User: The target is a DUF4363 domain-containing protein from Bacillales, possibly just one domain of it.

Target sequence: MQTKKYIVPIVLAASLTLSACGTKDNGSGKAKESTIAEGSKEMKQTLTDLKSQLKANDADKVKESGEQLEKSWETFEDGVKEKDADLYEKVETPLHTIEAGAKSKPLDAKTLTNAADELNNVLSKVEKLK

Starting minibinder: SKEEYLRIIQEYRIIIPHSKEPRRNFGELVFYMLMYAQNNPDKAAKIESIVKKEQKNMPKDPKLAFLKMIDSLEELIKQ

In silico complex, binder last:
């Protein structure tokens, strides 16, 4: 029996908090930025971790890895979009597929592993952007 | 079930005109469609084709690309 939860988080996702970046001035608001190569490498490591966590059926770690992928992407996604909008879109779809699946219960390890492999392949192209 | 996936598609159809993150919503629906494809392998190749086609249109108009994907997926699932 599945209890379907509608996409309620969309209704409550109104918190546009500029707070951490705007108030610190530590990195002049760029403390979160990474190079495309650094961000891609970080994401590829997270995908390796995710696949291991899926094999272990570790739902808490899988969810954390999905969140980490988004955090990493946010640090360099604008640079990718500027350089190659098509490649940017090729990252966005499997990334958000993984995020959705990483929160699902039960986990669909096969679907998530396939999406992780797709994202890893796209990231190998992303890291070559100049 | 077929009816469950059609309901998911309709929920996204309602959300998309108001969505501030249509690319996120697009990827979310793709997850559910890939789950459907595992249980309906005869449609898996067509689902993948639909996703790839409309993914190419995301840079031009994300909401339109998403709505076109929804229309194509709905038609496929009903058949």
């Amino acid at each position: 029996m599945q209890t379907k939860k509608y996409i309620v988080p969309i209704v409550l996702a109104a918190s546009l908090t500029l707070s951490a970046c705007g108030t610190k001035d530590n990195g002049s608001g760029k403390a979160k930025e990474s190079t495309i190569a650094e961000g891609s490498k970080e994401m590829k490591q997270t995908l390796t971790d995710l696949k291991s966590q899926l094999k272990a059926n570790d739902a808490d770690k899988v969810k954390e890895s999905g969140e980490q992928l988004e955090k990493s992407w946010e640090t360099f996604e604008d640079g990718v979009k500027e350089k190659d909008a098509d490649l940017y879109e090729k990252v966005e779809t499997p990334l958000h597929t993984i995020e959705a699946g990483a929160k699902s219960k039960p986990l669909d390890a096969k679907t998530l592993t396939n999406a992780a492999d797709e994202l890893n392949n796209v990231l190998s192209k992303v890291e070559k952007l100049k | 079930s077929k009816e469950e996936y059609l309901r998911i598609i309709q929920e996204y159809r309602i959300i998309i005109p108001h969505s501030k993150e249509p690319r996120r919503n697009f990827g979310e629906l793709v997850f559910y469609m890939l789950m459907y494809a595992q249980n309906n392998p005869d449609k898996a190749a067509k689902i993948e084709s639909i996703v790839k086609k409309e993914q190419k249109n995301m840079p031009k108009d994300p909401k339109l690309a998403f709505l076109k994907m929804i229309d194509s997926l709905e038609e496929l699932i009903k058949q």

How does this design sit on the target?

Model: All structures and binding effects here are computed, and none has been measured. The binder's second helix lies along a mostly helical target surface. Its Arg23 and Arg24 form salt bridges, Gly27 and Phe31 meet target Thr97, and Gln38 hydrogen-bonds to target Asp108 and Thr111. From the third helix, Gln55, Met58 and Pro59 gather around target Glu89.

User: Binder Asn25 has no stable contact, while Phe31 rests against target Thr97, Ala100, Gly101, Ser104 and Thr111. Do N25Y and F31R compromise recognition?

Model: Yes, severely, the predictions say. No reliable binding arrangement emerges. A charge may be unwelcome where the aromatic ring sits, though either replacement could be responsible.

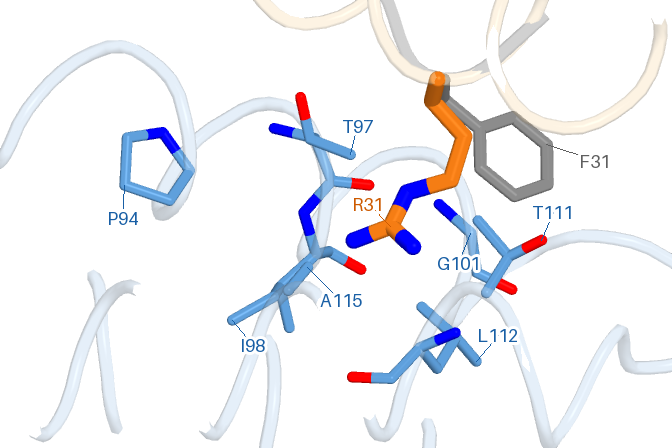
F31R is overlaid on the earlier pose, with the old side chain gray, the new one orange, and target residues including Thr97, Gly101 and Thr111 blue. Here and below, any dashes link polar atoms that lie close in one sampled model; some don't hold up in repeat predictions, and the text doesn't count them.

User: Binder Pro59 touches target Glu89. Is P59A expected to increase affinity?

Model: Yes, an increase is expected, and this mutant becomes the running best. Alanine keeps that contact, the binder shifts, and its Gln55 now packs against target Thr93. Alanine may suit the third helix better than proline.

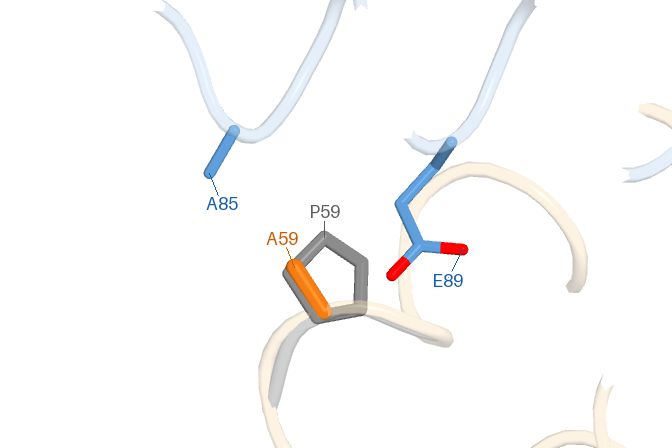
P59A is shown near target Ala85 and Glu89.

User: Binder Tyr5 grazes target Val8, and Met69 has no lasting contact. Do Y5F and M69L make a better or a worse binder?

Model: A worse one, as modelled. The pose moves, and neither new residue steadily touches the target. So small a contact loss hardly explains the result.

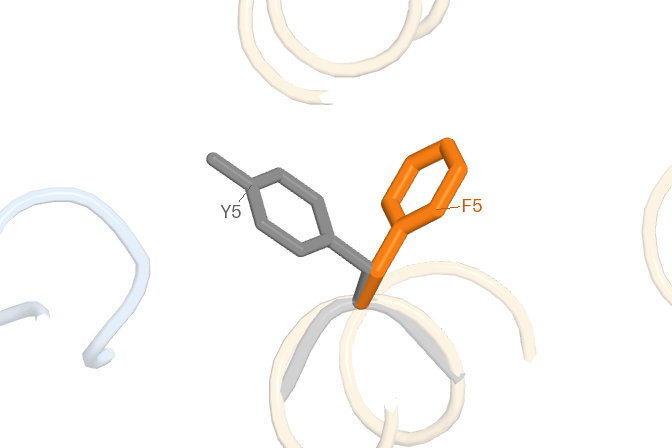
Y5F is shown with no target residue nearby.

User: Binder Arg24 forms salt bridges with target Glu70 and Glu99 and leans on His96. Does the R24K mutant hold on as well?

Model: Yes, about as well in the prediction, so the running best stays. Lysine keeps only the histidine contact, suggesting those salt bridges are dispensable.

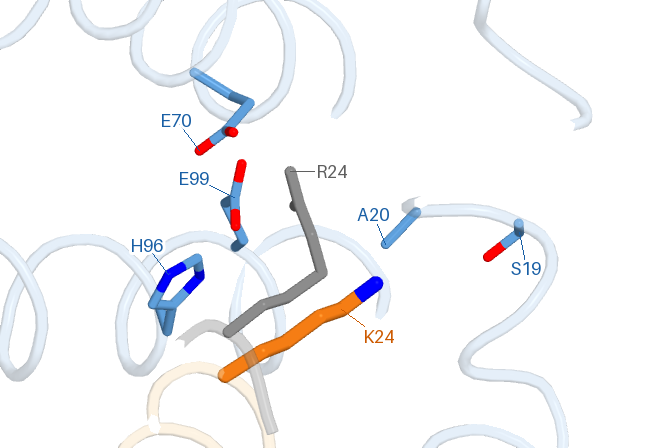
R24K is shown with target Glu70, His96 and Glu99.

User: R24Y, N25W and G27L replace that same arginine, the noncontacting Asn25, and Gly27, whose backbone hydrogen-bonds to target Thr97. Is recognition compromised?

Model: Yes, predicted recognition falls sharply, with no dependable pose. Glycine may permit a close approach that leucine blocks, but the two bulky aromatics could also interfere.

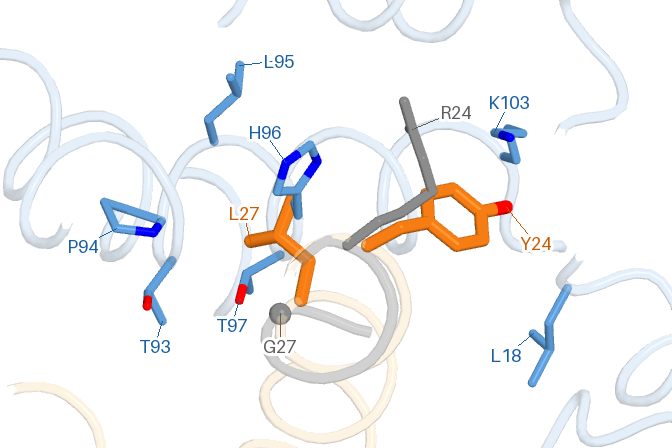
R24Y and G27L are overlaid on the earlier pose near target His96 and Thr97.

User: Binder Gln38 hydrogen-bonds to target Asp108 and Thr111. Should Q38R increase affinity alongside R24K, N25E and A59P, at the sites already described?

Model: No; a large decrease is expected, and the binder cannot be placed with confidence. Restoring proline undoes an earlier gain, and arginine may fit glutamine's polar site poorly, but their effects are not separated.

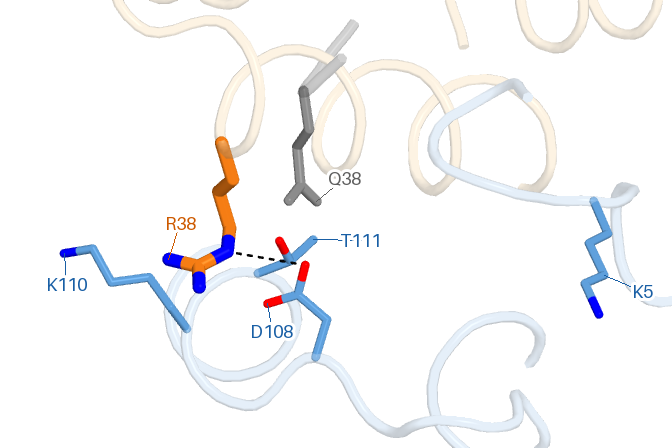
Q38R is shown with target Asp108, Lys110 and Thr111.

User: Binder Arg23 pairs with target Glu89 and touches Glu92. Binder Arg24 has its salt bridges, while Phe26 and Met58 touch target Thr93 and Glu89 respectively. Is the binder better or worse with R23S, R24K, F26M and M58R?

Model: Much worse, by prediction. Binder Ser23 hydrogen-bonds to target Glu89, and binder Arg58 bonds to target Glu89 and Thr93. However, the binder's Met26 disengages, Lys24 lacks the salt bridges, and Gln55 loses its hydrogen bonds. The new arginine may compete for glutamine's partners.

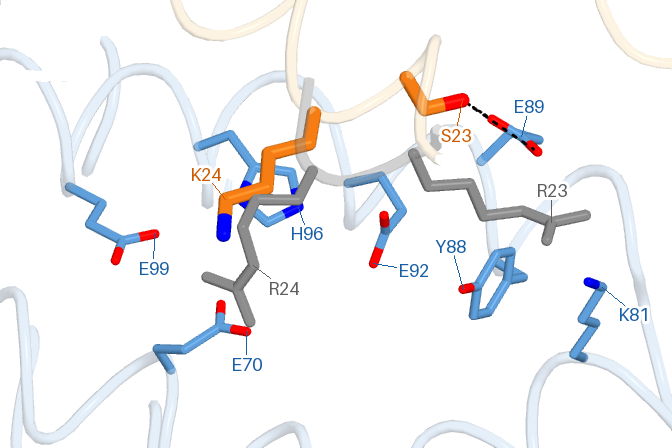
R23S and R24K are shown with target Glu89, Glu92 and His96.

User: R24K, at the salt-bridging arginine, now comes with Y32H, at a second-helix site without steady contact. Does this mutant hold on as well?

Model: Yes, and even better in the prediction, so both join the running best. Binder Lys24 touches target His96, and a shift brings binder Met35 against target Asp108. Since R24K alone is neutral, Y32H seems to help, perhaps indirectly, as the new histidine has no stable target contact.

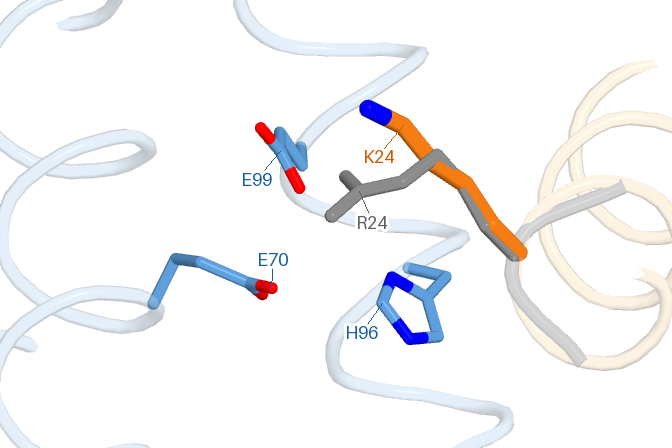
R24K is shown beside target Glu70, His96 and Glu99.

User: Binder Phe31 covers the patch around target Thr97, while binder Leu34 and Met35 meet target Thr111 and Asp108 respectively. Do F31L, L34M and M35E compromise recognition?

Model: Yes, a heavy loss is predicted, with no trustworthy pose. Leucine may cover the patch less fully than a ring, and glutamate may repel target Asp108.

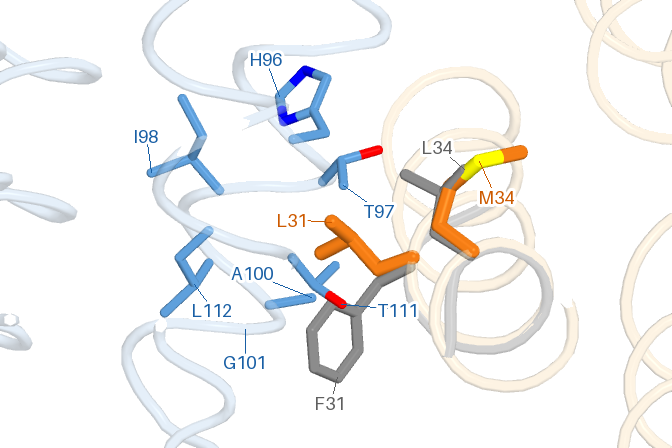
F31L and L34M are overlaid on the earlier pose near target Thr97, Gly101 and Thr111.

User: Binder Met35 touches target Asp108, whereas binder Val51 and Ile70 lack steady contacts. Are M35V, V51I and I70V expected to increase affinity?

Model: Yes, an increase is expected, and all three are carried forward. Binder Val35 retains the aspartate contact in a shifted pose. Packing within the binder may improve, but the contacts offer no clear explanation.

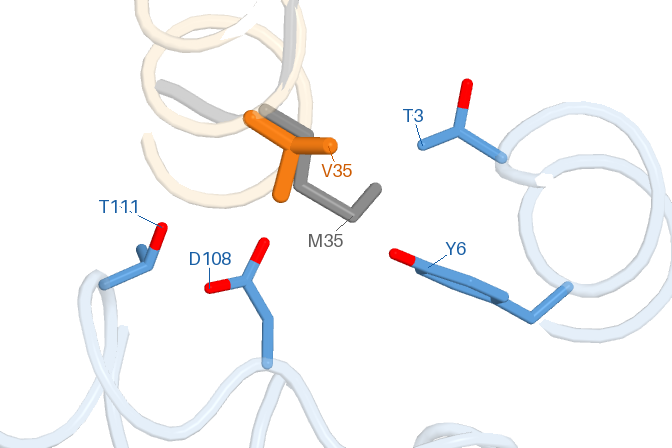
M35V is shown near target Asp108 and Thr111.

User: Binder Glu28 lies against target Ala100. Does E28Y give a better or a worse binder?

Model: A far worse one, as computed. Tyrosine touches both target Ala100 and His96, but binder Gln55 loses its hydrogen bond to the backbone of target Glu89. The bulky ring may gain local contact at the expense of fit elsewhere.

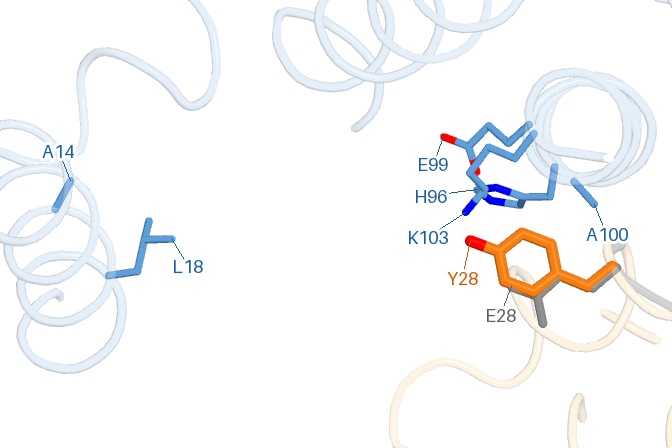
E28Y is shown with target His96, Glu99 and Ala100.

User: Binder Ile8 has no regular partner, while Arg23 and Gly27 bond to target Glu89 and Thr97 respectively. With I8V, R23E and G27L, does the binder hold on as well?

Model: No, its predicted hold is far weaker, and no convincing pose appears. Glutamate would face an acidic patch. Both mutants containing G27L lack a reliable pose, which suggests crowding, though neither isolates it.

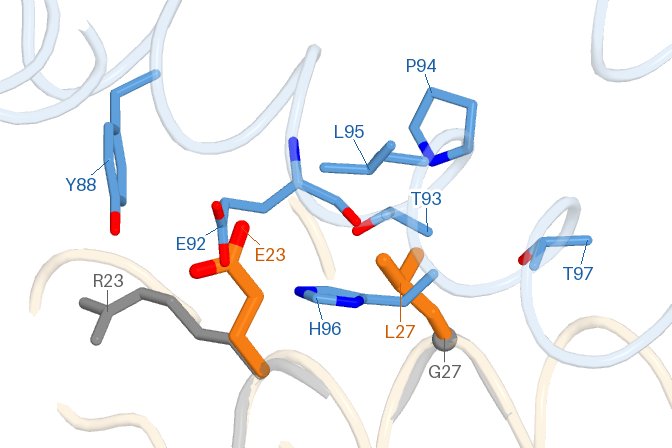
R23E and G27L are overlaid on the earlier pose near target Tyr88, Glu92 and Thr97.

User: Neither binder Pro17, in a loop, nor Lys78, in the fourth helix, steadily contacts the target. Do P17K and K78R compromise recognition?

Model: No, modelled recognition is essentially unaffected, and neither is kept. The pose shifts, but both sites stay off the interface.

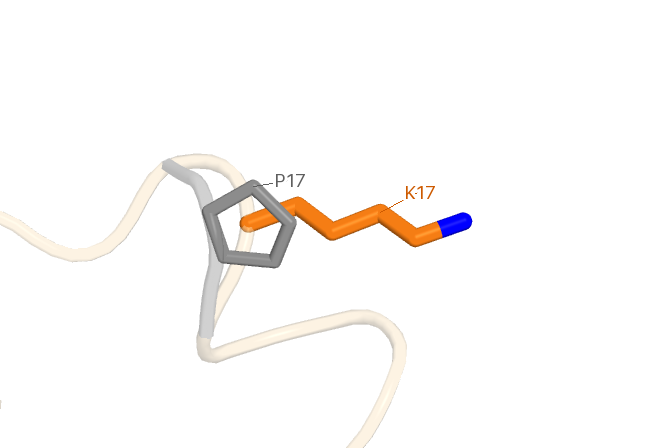
P17K is shown with no target residue nearby.

User: Is K78R alone, at that noncontacting site, expected to increase affinity?

Model: No; little change is expected. The arginine finds no target partner. Binder Gln55 loses its bond to the target Glu89 backbone here too, so that loss alone probably cannot explain the E28Y result.

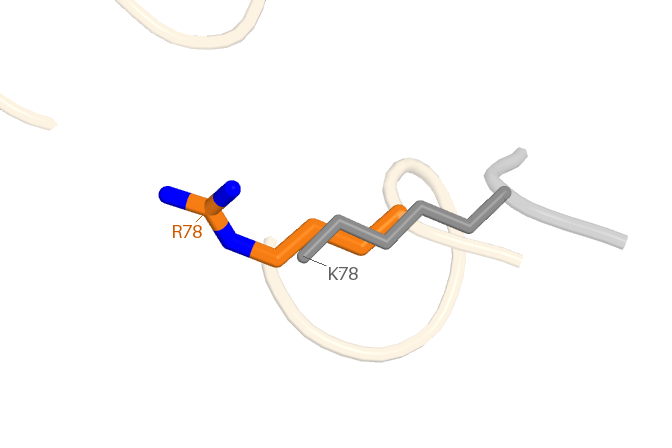
K78R is shown with no target residue in range.

User: Binder Asn39 has no stable contact, and Met58 rests on target Glu89. Do N39D and M58D make the binder better or worse?

Model: Far worse, according to the predictions. Neither aspartate engages the target. Binder Gln55 and Ala59 lose their contacts with target Glu89, while binder His32 reaches target Val8. Repulsion between binder Asp58 and that glutamate is a plausible cause.

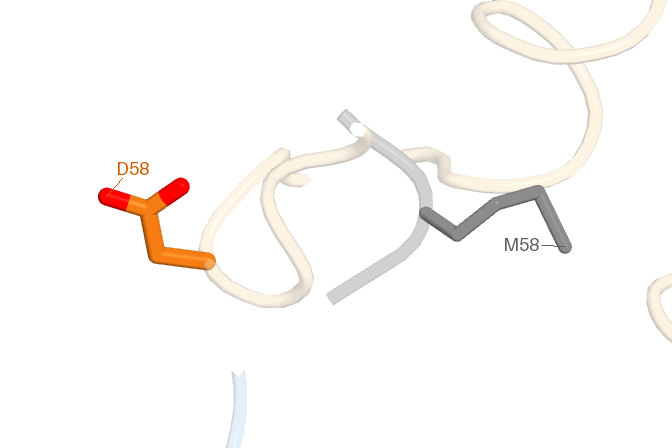
M58D is shown with no target residue close enough to draw.

User: Binder Glu11 lacks a steady partner, while Gln55 bonds to the backbone of target Glu89 and touches Thr93. Does the mutant with E11M and Q55S hold on as well?

Model: No, it is predicted to hold less well. Binder Met11 stays unengaged, and Ser55 only hydrogen-bonds to target Thr93. Serine may be too short to span both partners.

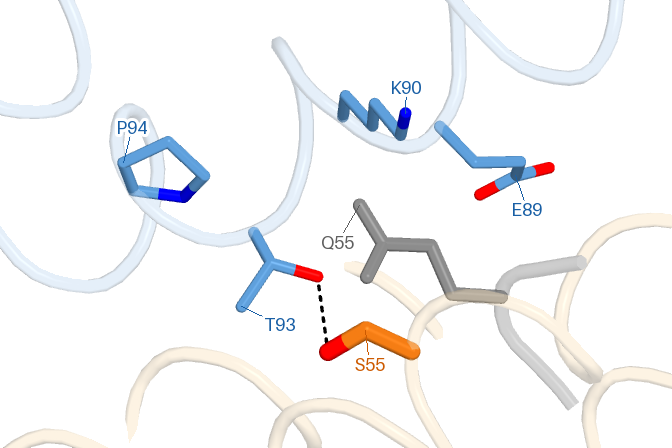
Q55S is shown with target Glu89, Lys90 and Thr93.

User: Binder Gln55 has those same partners, Leu34 touches target Thr111, and binder Ile9 and Ile16 have no lasting contacts. Do I9V, I16A, L34M and Q55H compromise recognition?

Model: No, predicted recognition improves, and all four enter the running best. Binder His55 keeps the backbone bond, hydrogen-bonds to target Thr93, and nestles against target Glu89, Lys90 and Thr93. Binder Met34 and Val35 both touch target Thr111. Binder Ala59 trades target Glu89 for Ala85, and binder Val30 leaves target Thr93. Histidine's polar ring plausibly helps by combining packing with hydrogen bonding, though no replacement can be credited alone.

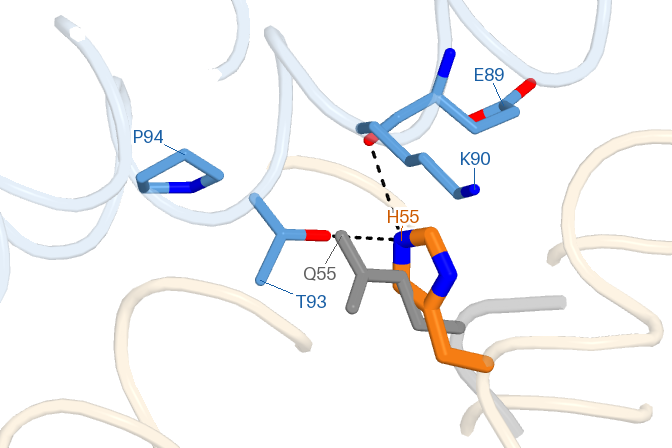
Q55H is shown with target Glu89, Lys90 and Thr93.

User: Lys63, Leu67 and Leu76, in the binder's fourth helix, make no steady target contacts. Should K63L, L67Q and L76V increase affinity?

Model: No; about the same affinity is expected, and the running best stands. All three sites remain outside the interface, which probably explains their tolerance.

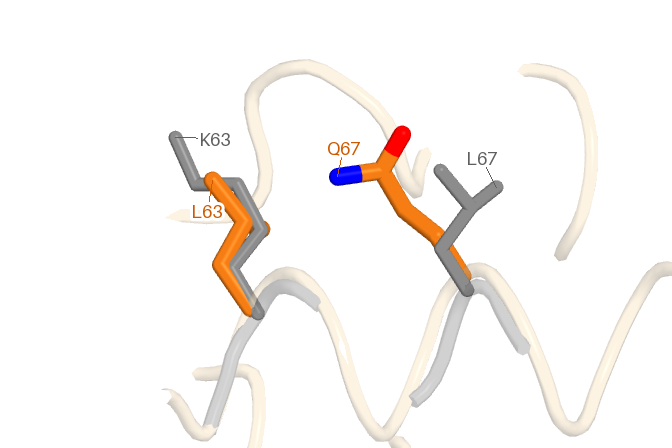
K63L and L67Q are shown with no target residue nearby.

User: Which design is best overall?

Model: It carries I9V, I16A, R24K, Y32H, L34M, M35V, V51I, Q55H, P59A and I70V. It is predicted to be far better than the start, with a confidently modelled interface.

Final sequence: SKEEYLRIVQEYRIIAPHSKEPRKNFGELVFHMMVYAQNNPDKAAKIESIIKKEHKNMAKDPKLAFLKMVDSLEELIKQ

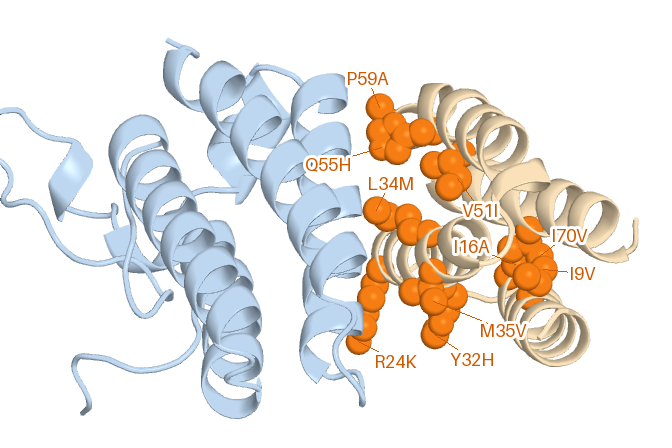
The whole final complex shows the target in pale blue, the binder in pale orange, and side chains differing from the start as orange spheres.

User: What does this target want from a binder?

Model: The predictions favor a close-fitting second helix. It offers Arg23 to target Glu89, an aromatic Phe26 to target Thr93, and tiny Gly27 and broad Phe31 to the surface around target Thr97. Farther along, the binder's nonpolar Met34 and Val35 and hydrogen-bonding Gln38 cover target Asp108 and Thr111. Binder position 24 accepts lysine or arginine against target His96.

On the third helix, they favor histidine at 55, uncharged methionine at 58, and alanine over proline at 59, together covering the target from Ala85 to Thr93.

They disfavor tyrosine at binder position 28. With less certainty, because these replacements come in groups, they also argue against bulk at 27, losing the ring at 26 or 31, a short side chain at 55, arginine at 38 or 58, and acidic residues at 23, 35 or 58, where the target is already negatively charged.